# Designing a nanobody against an RNA polymerase sigma factor

The target is an RNA polymerase sigma factor from Bdellovibrionales, possibly a single domain of it.

Target sequence: MNDLSDEDLLIKLSEGERKALDILYLRHSGRVLSYALKRRLSQERAEDLLQIVFLQIYRKKHLYDPKHSALAWIYVITRSELKDYRNREIKDFLEWDDSLSQTDESAPIIEEKDEADALLKDLKPREQEVLRLRYLDEMEYNEIAALLQESESNIRQIVSRSLKFLRGQKPKGASK

Starting nanobody, numbered sequentially along the chain: EVQLVESGGGLVQAGGSLRLSCVASGIILGGYIMAWYRQPPGNERDWVATIWKTATDYADSVKGRFTVSRDNAKNTLYLQMNSLEPEDTATYYCWDDDDKIWGQGTLVTVSS

Predicted complex (target, then binder):
């Protein structure tokens, strides 16, 4: 079982092989944890998210489509759980803030943006997402394509154009 | 022999609280995927909550009112049920998802 692909492990899990979850956890817990930490969760919250993600993989195992990348599907669940976690944080903050003030629609600042946000800020949101998946999460182009429901050719084009744009923004000659 | 024994059921008024216990023997609960299910009278058995390590998940109908927890030293699974409603009336079952074993059930009746 340890030699099986992630896709085959998810199939085995859906067939009732409980130990397939343990193998997937050992393989990918570091990726999920890193994903959460790079998106500015505290260590404690990232560990909570990790456990929730793998529980959700177990509960949703019958929804996995074996025609698609297992890692992309794991990231779909990870992104969904992170979104729910952040929505809970915003809701709790707004409820607390309502008891202290009547500030209108200003959204609270939950986390300071990471260093990648600063580097990528002038790219469109879609381009930022693609570069994060490629270089921070180390996903392959076909996996990103499956995750975002794009062609692999389109993903490669986005990466190429975005890197060219970022190279054109570098300071030139001023201090050399 | 693996056994799960539920307790803590009974009659309670709407808005009240109960704490269900599930004592396990023949296994050690740590690391197991454990769940609570309930079967309303004349109906199918419905999922209520699942726990694995510290991760929990709940049916929409009980979120915010029910809390599943585990005490590994006592080998016991708990379900804290608050703000009970008449529709929570059911026989509640402990489920060992790793071994596929049901407990015997404990009846909860919520009166209006």
């Amino acid at each position: 079982m340890n030699d099986l692909s992630d896709e085959d492990l998810l199939i085995k899990l859906s067939e009732g092989e409980r130990k397939a979850l343990d193998i997937l956890y050992l393989r990918h817990s570091g990726r999920v944890l890193s994903y959460a930490l790079k998106r500015r969760l505290s260590q404690e919250r990232a560990e909570d998210l990790l456990q929730i993600v793998f529980l959700q993989i177990y509960r949703k195992k019958h929804l996995y489509d074996p025609k698609h990348s297992a890692l992309a599907w794991i990231y779909v669940i990870t992104r969904s759980e992170l979104k729910d976690y952040r929505n809970r944080e915003i809701k709790d903050f707004l409820e607390w803030d309502d008891s202290l003030s009547q500030t209108d629609e200003s959204a609270p600042i939950i986390e300071e943006k990471d260093e990648a946000d600063a580097l990528l800020k002038d790219l469109k949101p879609r381009e930022q997402e693609v570069l994060r998946l490629r270089y921070l999460d180390e996903m392959e182009y076909n996996e990103i394509a499956a995750l975002l429901q794009e062609s692999e050719s389109n993903i490669r084009q986005i990466v190429s154009r975005s890197l060219k744009f970022l190279r054109g923004q570098k300071p030139k000659g001023a201090s050399k | 022999e693996v056994q799960l024994v539920e307790s803590g059921g009974g009659l309670v008024q709407a808005g009240g609280s109960l704490r269900l216990s599930c004592v396990a023997s023949g296994i050690i609960l740590g690391g197991y995927i454990m769940a609570w299910y309930r079967q309303p009278p004349g109906n199918e058995r419905d999922w209520v909550a699942t726990i694995w390590k510290t991760a929990t998940d709940y049916a929409d109908s009980v979120k915010g009112r029910f809390t599943v927890s585990r005490d590994n030293a006592k080998n016991t699974l708990y379900l804290q049920m608050n703000s009970l409603e008449p529709e929570d009336t059911a026989t509640y079952y402990c489920w060992d998802d790793d071994d596929k074993i049901w407990g015997q059930g404990t009846l909860v009746t919520v009166s209006s």

Every structure and binding effect described here is computed, and none is measured.

## Trial 1

Q: What does the mutation D57Y, in the binder's CDR2, do to the starting design?

A: The modelled interaction gets weaker. D57 forms a hydrogen bond with the target's Q56 and a salt bridge with its R59. Tyrosine still bonds to Q56, adds a hydrogen bond to E81 and rests against I52, Q56 and R59, while the binder's T50 settles against L55. The salt bridge is gone, however, and these gains apparently cannot replace it.

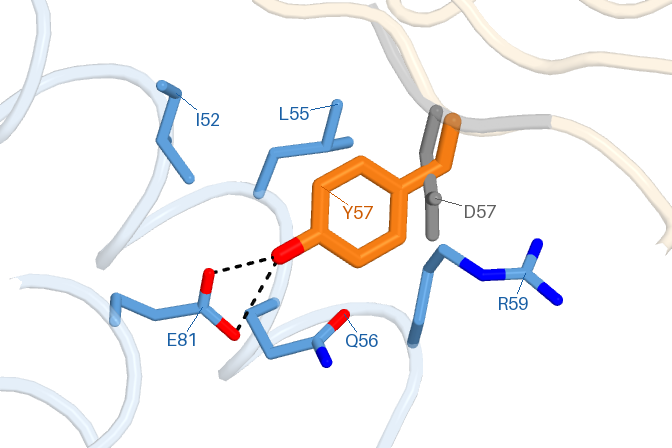
D57Y near target residues I52, L55, Q56, R59 and E81, with the old side chain gray, the new one orange and the target's residues blue. The close-ups each come from a single predicted structure, whose polar contacts are dashed; the description keeps to bonds found in a majority of the models.

## Trial 2

Q: How does the starting design respond to T56N, also in CDR2?

A: It is about as likely to bind as before, by the model. Threonine and asparagine both only graze the target's L55, so there seems little to gain or lose. The mutation is not kept.

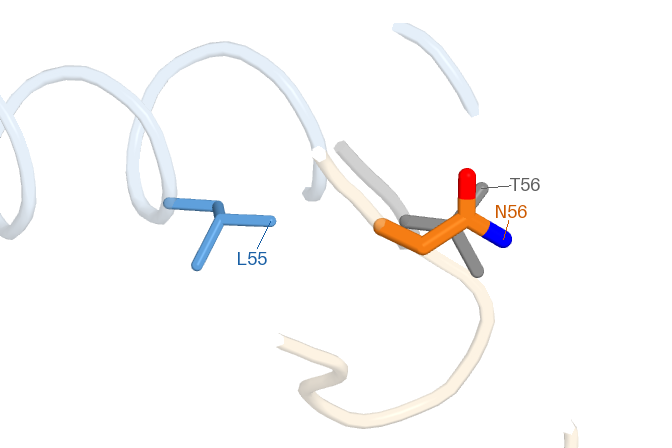
T56N beside the target's L55.

## Trial 3

Q: What follows from A55N in CDR2?

A: Binding becomes far less likely, by the model. The small methyl group of A55 nestles against Q51, I52 and L55 on a target helix. With asparagine, no reliable binding arrangement emerges. A larger, polar side chain probably fits poorly into this close, partly hydrophobic spot.

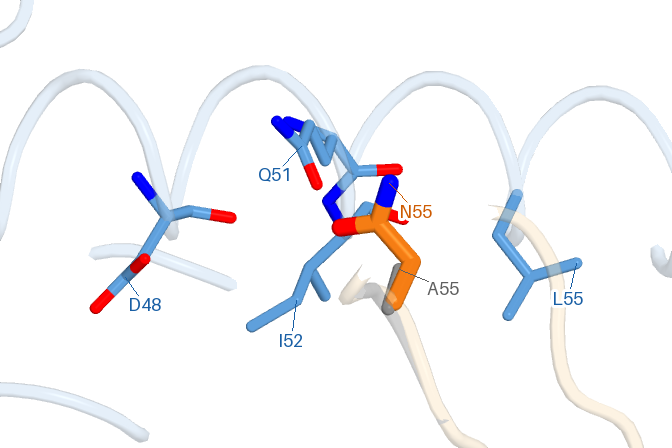
A55N laid onto the earlier design's pose, with target residues D48, Q51, I52 and L55.

## Trial 4

Q: How does the CDR2 mutation D57H compare with the starting design?

A: It weakens the modelled interaction. The variant cannot be placed on the target with confidence, so its contacts are unknown. Histidine can form hydrogen bonds but, like tyrosine, lacks the negative charge that pairs D57 with the target's R59, a plausible reason for both results.

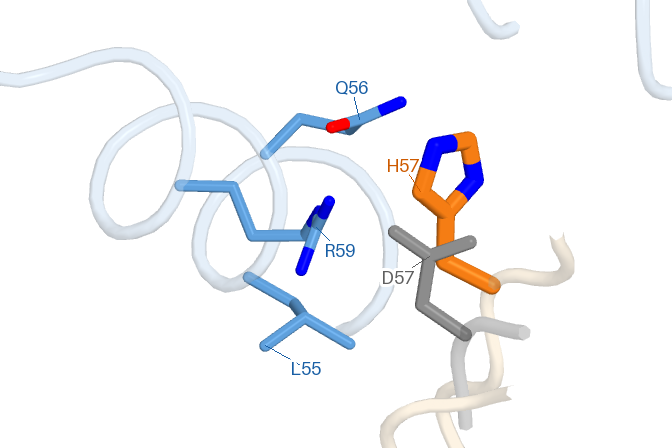
D57H with target residues L55, Q56 and R59.

## Trial 5

Q: What happens with W52V in CDR2?

A: The modelled interaction gets much weaker. The broad ring system of W52 lies against the target's Y25, F54 and L55, a hydrophobic patch shared between helices. Valine is also hydrophobic, but is probably too short to cover this surface, and the variant has no dependable pose.

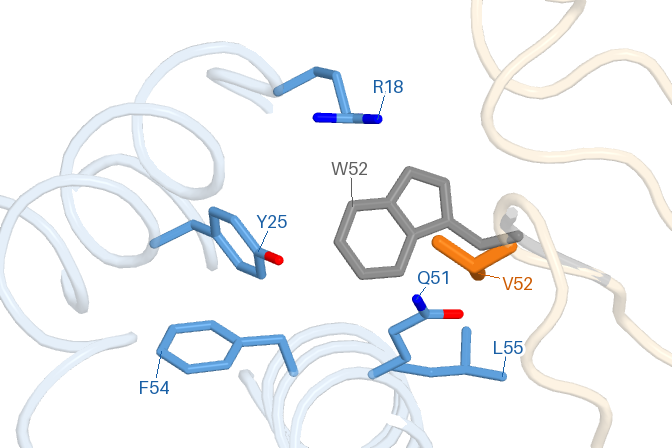
W52V laid onto the earlier design's pose, with target residues R18, Y25, Q51, F54 and L55.

## Trial 6

Q: What is the effect of K53R+D98A, in CDR2 and CDR3 respectively?

A: By the model, this variant is far less likely to bind. In the starting design, K53 leans on the target's Q51, and D98 forms a salt bridge with its R18. Arginine keeps the positive charge in a bulkier form, while alanine cannot make the bridge. The resulting pose is uncertain, and either mutation or both could be responsible.

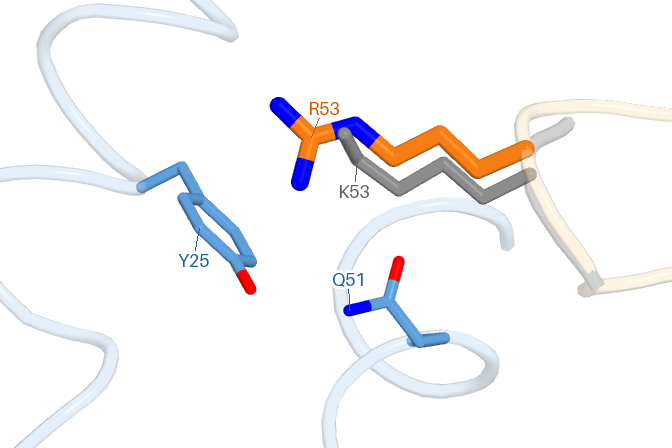
K53R with target residues Y25 and Q51.

## Trial 7

Q: How does the design fare with G31D+T50W, in CDR1 and CDR2?

A: Its modelled interaction is weaker. G31 only brushes the target's R18, and T50 lightly touches L55 and R59. Aspartate might in principle pair with R18, and tryptophan might cover more surface, but no trustworthy complex results. Crowding or lost loop flexibility could be at work, though the two mutations cannot be judged separately.

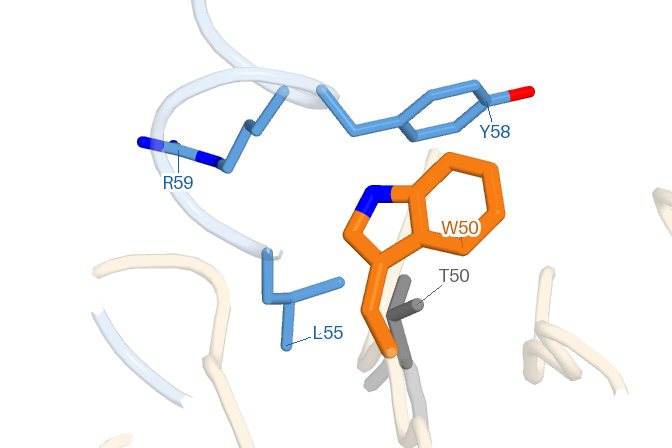
T50W with target residues L55, Y58 and R59.

## Trial 8

Q: What does D57N do in CDR2?

A: It makes binding far less likely, by the model, and leaves the pose unresolved. Asparagine has nearly the shape of aspartate but no charge for the target's R59. All three replacements at this position lose that charge and do worse, which suggests the salt bridge matters. Why the closest mimic fares worst is unclear.

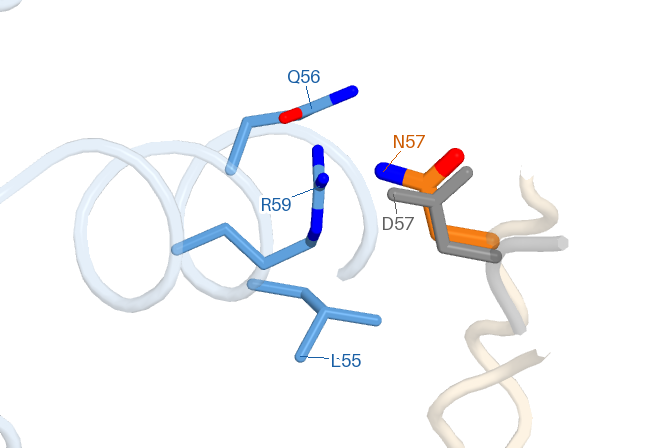
D57N with target residues L55, Q56 and R59.

## Trial 9

Q: What comes of K53S in CDR2?

A: The modelled interaction weakens sharply. Lysine's long side chain lies against the target's Q51, whereas serine is short and uncharged, and the variant finds no convincing placement. The loss could reflect reach, charge or both.

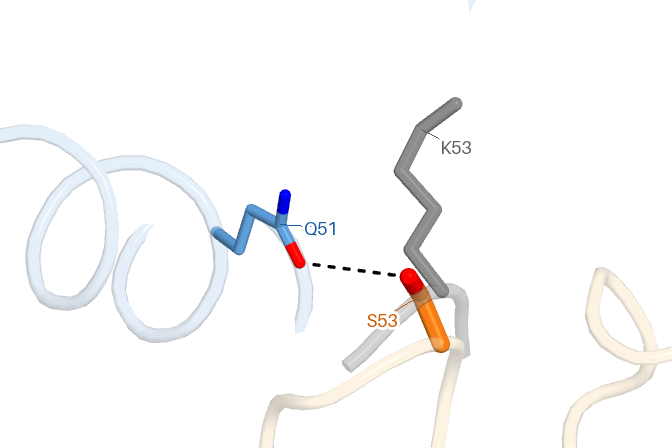
K53S beside the target's Q51.

## Trial 10

Q: How does K53L, at the same CDR2 position, compare with the starting design?

A: This variant is much less likely to bind, by the model, and its pose is unreliable. Leucine offers a hydrocarbon surface to the target's Q51, but is branched, shorter than lysine and uncharged. Together with the serine result, this suggests that the site favors lysine's long, flexible chain and charged tip.

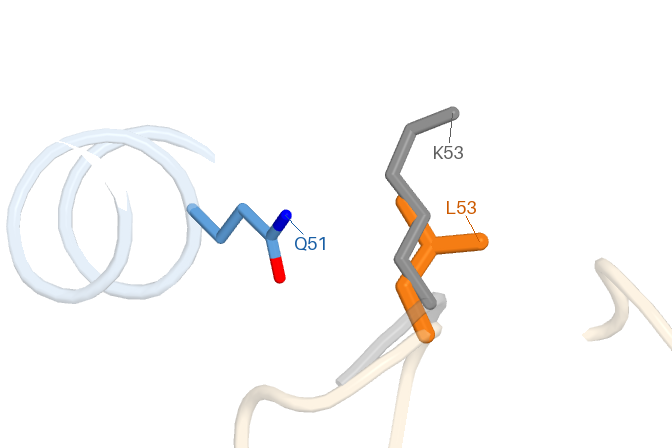
K53L beside the target's Q51.

## Trial 11

Q: What happens with Y32H+T54K, in CDR1 and CDR2?

A: The modelled interaction gets stronger, and this becomes the best design so far. T54 hydrogen bonds to the target's Q51 through both its backbone and its side chain. K54 keeps the backbone bond and trades the other for a salt bridge with the target's D48. Neither tyrosine nor histidine at binder position 32 makes a lasting target contact. The new charge pair may help, but neither mutation is tested alone, so both carry forward with the credit unassigned.

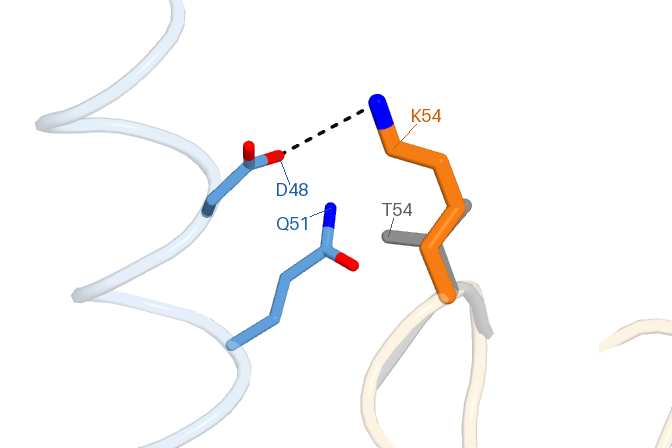
T54K with target residues D48 and Q51.

## Trial 12

Q: What does adding I33V, in CDR1, do to the best design so far?

A: Binding becomes far more likely, by the model, and the mutation is kept. Valine is one carbon smaller than isoleucine and sits against the same target residues, R18 and Y58. Elsewhere, the binder's K53 now rests on the target's Y25, although its D98 comes close to the like-charged D22. The smaller side chain may let the surfaces settle together more snugly, outweighing any repulsion.

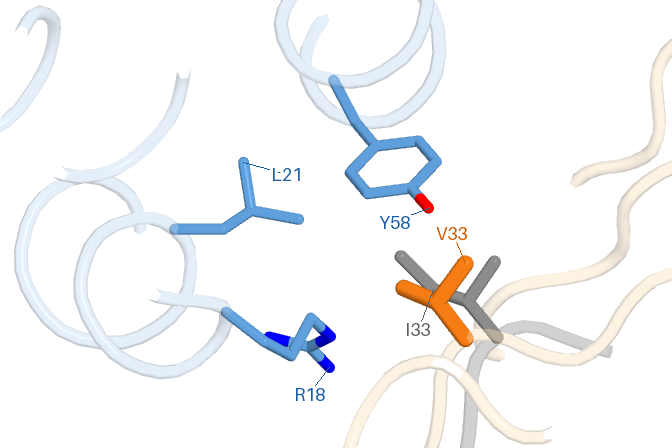
I33V with target residues R18, L21 and Y58.

## Trial 13

Q: How does the best design so far respond to I28T in CDR1?

A: Its modelled interaction strengthens, so I28T joins Y32H+T54K+I33V. Neither isoleucine nor threonine stays in touch with the target, and the contacts do not explain the gain. An indirect effect on the shape of the loop is possible.

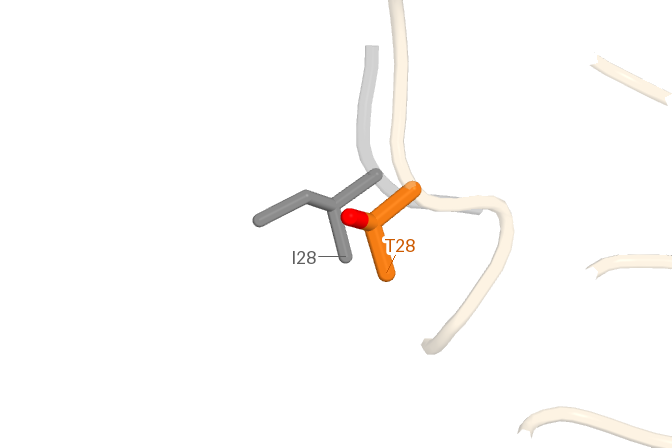
I28T, with no target residue close enough to be drawn.

## Trial 14

Q: What is the effect of adding G30S in CDR1?

A: The modelled interaction is essentially unchanged. Neither glycine nor serine engages the target steadily, and the loop appears to tolerate a small side chain here. The best design so far retains G30.

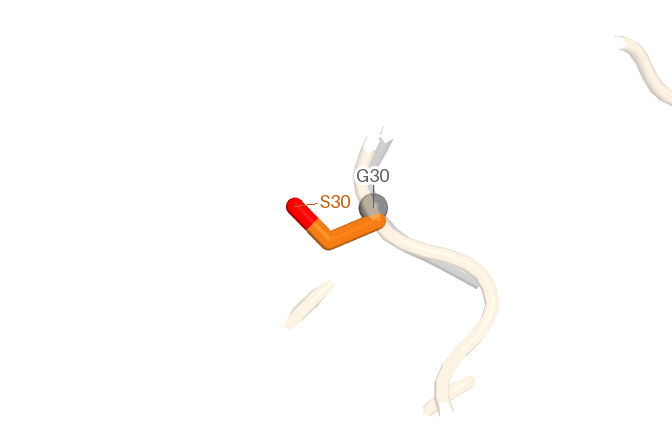
G30S, with no target residue close enough to be drawn.

## Trial 15

Q: How does T50Q+D97W, in CDR2 and CDR3, compare with the best design so far?

A: It is far less likely to bind, by the model, and is set aside. T50 skims the target's L55, Y58 and R59, while D97 lies against Y58 and hydrogen bonds to it. Both replacements are larger, and tryptophan removes a carboxylate well suited to a tyrosine hydroxyl. With no credible pose, the cause cannot be pinned on either mutation.

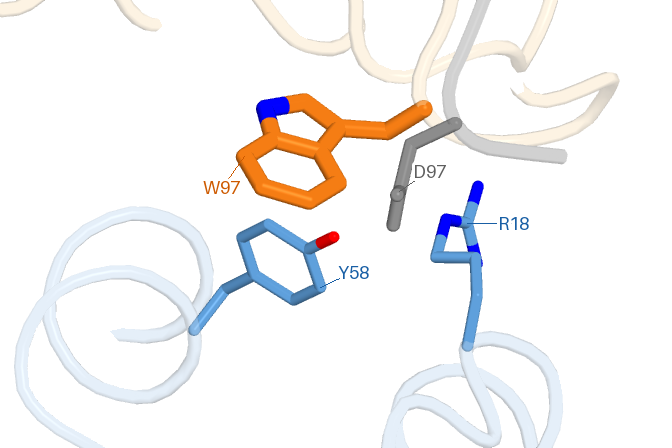
D97W with target residues R18 and Y58.

## Trial 16

Q: What does V33T+K54R, in CDR1 and CDR2, do to the best design so far?

A: The modelled interaction gets much weaker, and neither mutation is kept. T33 hydrogen bonds to the target's R18 but gives up valine's packing against R18 and Y58. R54 keeps the backbone bond to Q51 and forms a salt bridge with D48, which K54 no longer shows in the best design so far. Elsewhere, the binder's G31 loses its backbone bond to R18, its K53 leaves Y25, and its K100 stops bonding to the backbone of G16. These losses seem to outweigh the new polar contacts, though either mutation could cause them.

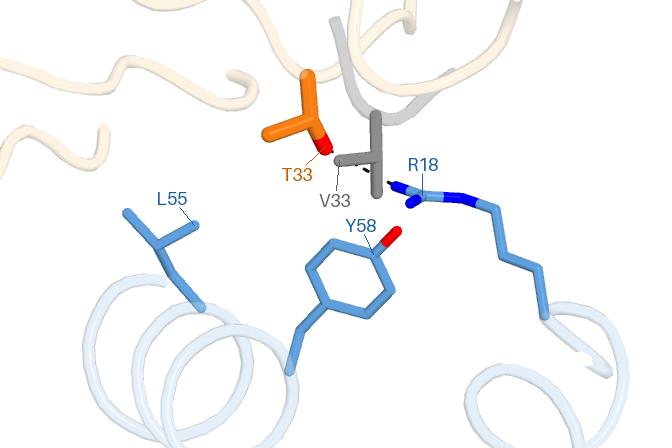
V33T with target residues R18, L55 and Y58.

## The overall best design

The best design comes from trial 13 and carries I28T+Y32H+I33V+T54K. By the model, it is far more likely to bind than the starting nanobody, and its interface is predicted with confidence.

Final sequence: EVQLVESGGGLVQAGGSLRLSCVASGITLGGHVMAWYRQPPGNERDWVATIWKKATDYADSVKGRFTVSRDNAKNTLYLQMNSLEPEDTATYYCWDDDDKIWGQGTLVTVSS

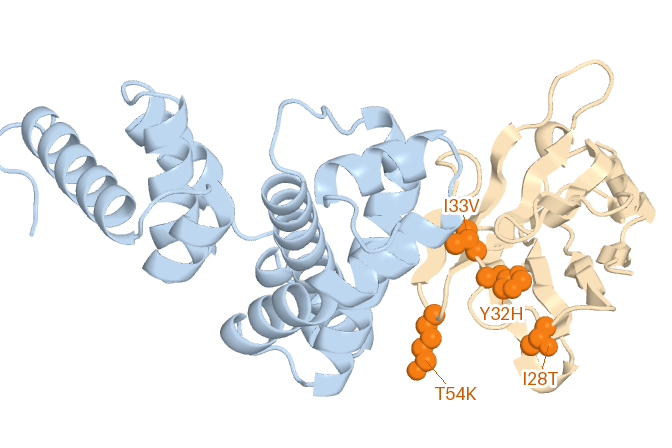
The whole final complex, with the target pale blue, the binder pale orange and the side chains that differ from the start as orange spheres.

## What this target wants from a binder

The predictions favor a CDR2 fitted closely to the target's helices. A large aromatic residue, W52, covers the target's L21, Y25, Q51, F54 and L55, and the small A55 tucks against Q51, I52 and L55. Lysine suits binder position 53, lying along Y25 and Q51. Position 54 bonds to Q51 through its backbone, while its salt bridge to D48 is absent from the final model.

Acidic binder residues are favored opposite the target's arginines. D57 pairs with R59 and bonds to Q56, with framework W47 also resting on R59. D98 pairs with R18, and D97 bonds to Y58, although these two are changed only alongside other mutations. A compact hydrophobic valine at position 33 suits R18 and Y58. Hydrogen bonds from the binder's G31 backbone to R18, and from its K100 to the backbone of G16, complete the interface.

The predictions argue against removing the charge at binder position 57, shrinking W52, putting a larger polar residue at 55 or replacing K53 with a shorter, neutral one. Less certainly, since the evidence comes from paired mutations, they also disfavor bulk at 50, a polar residue at 33 and the loss of either acidic residue at 97 or 98.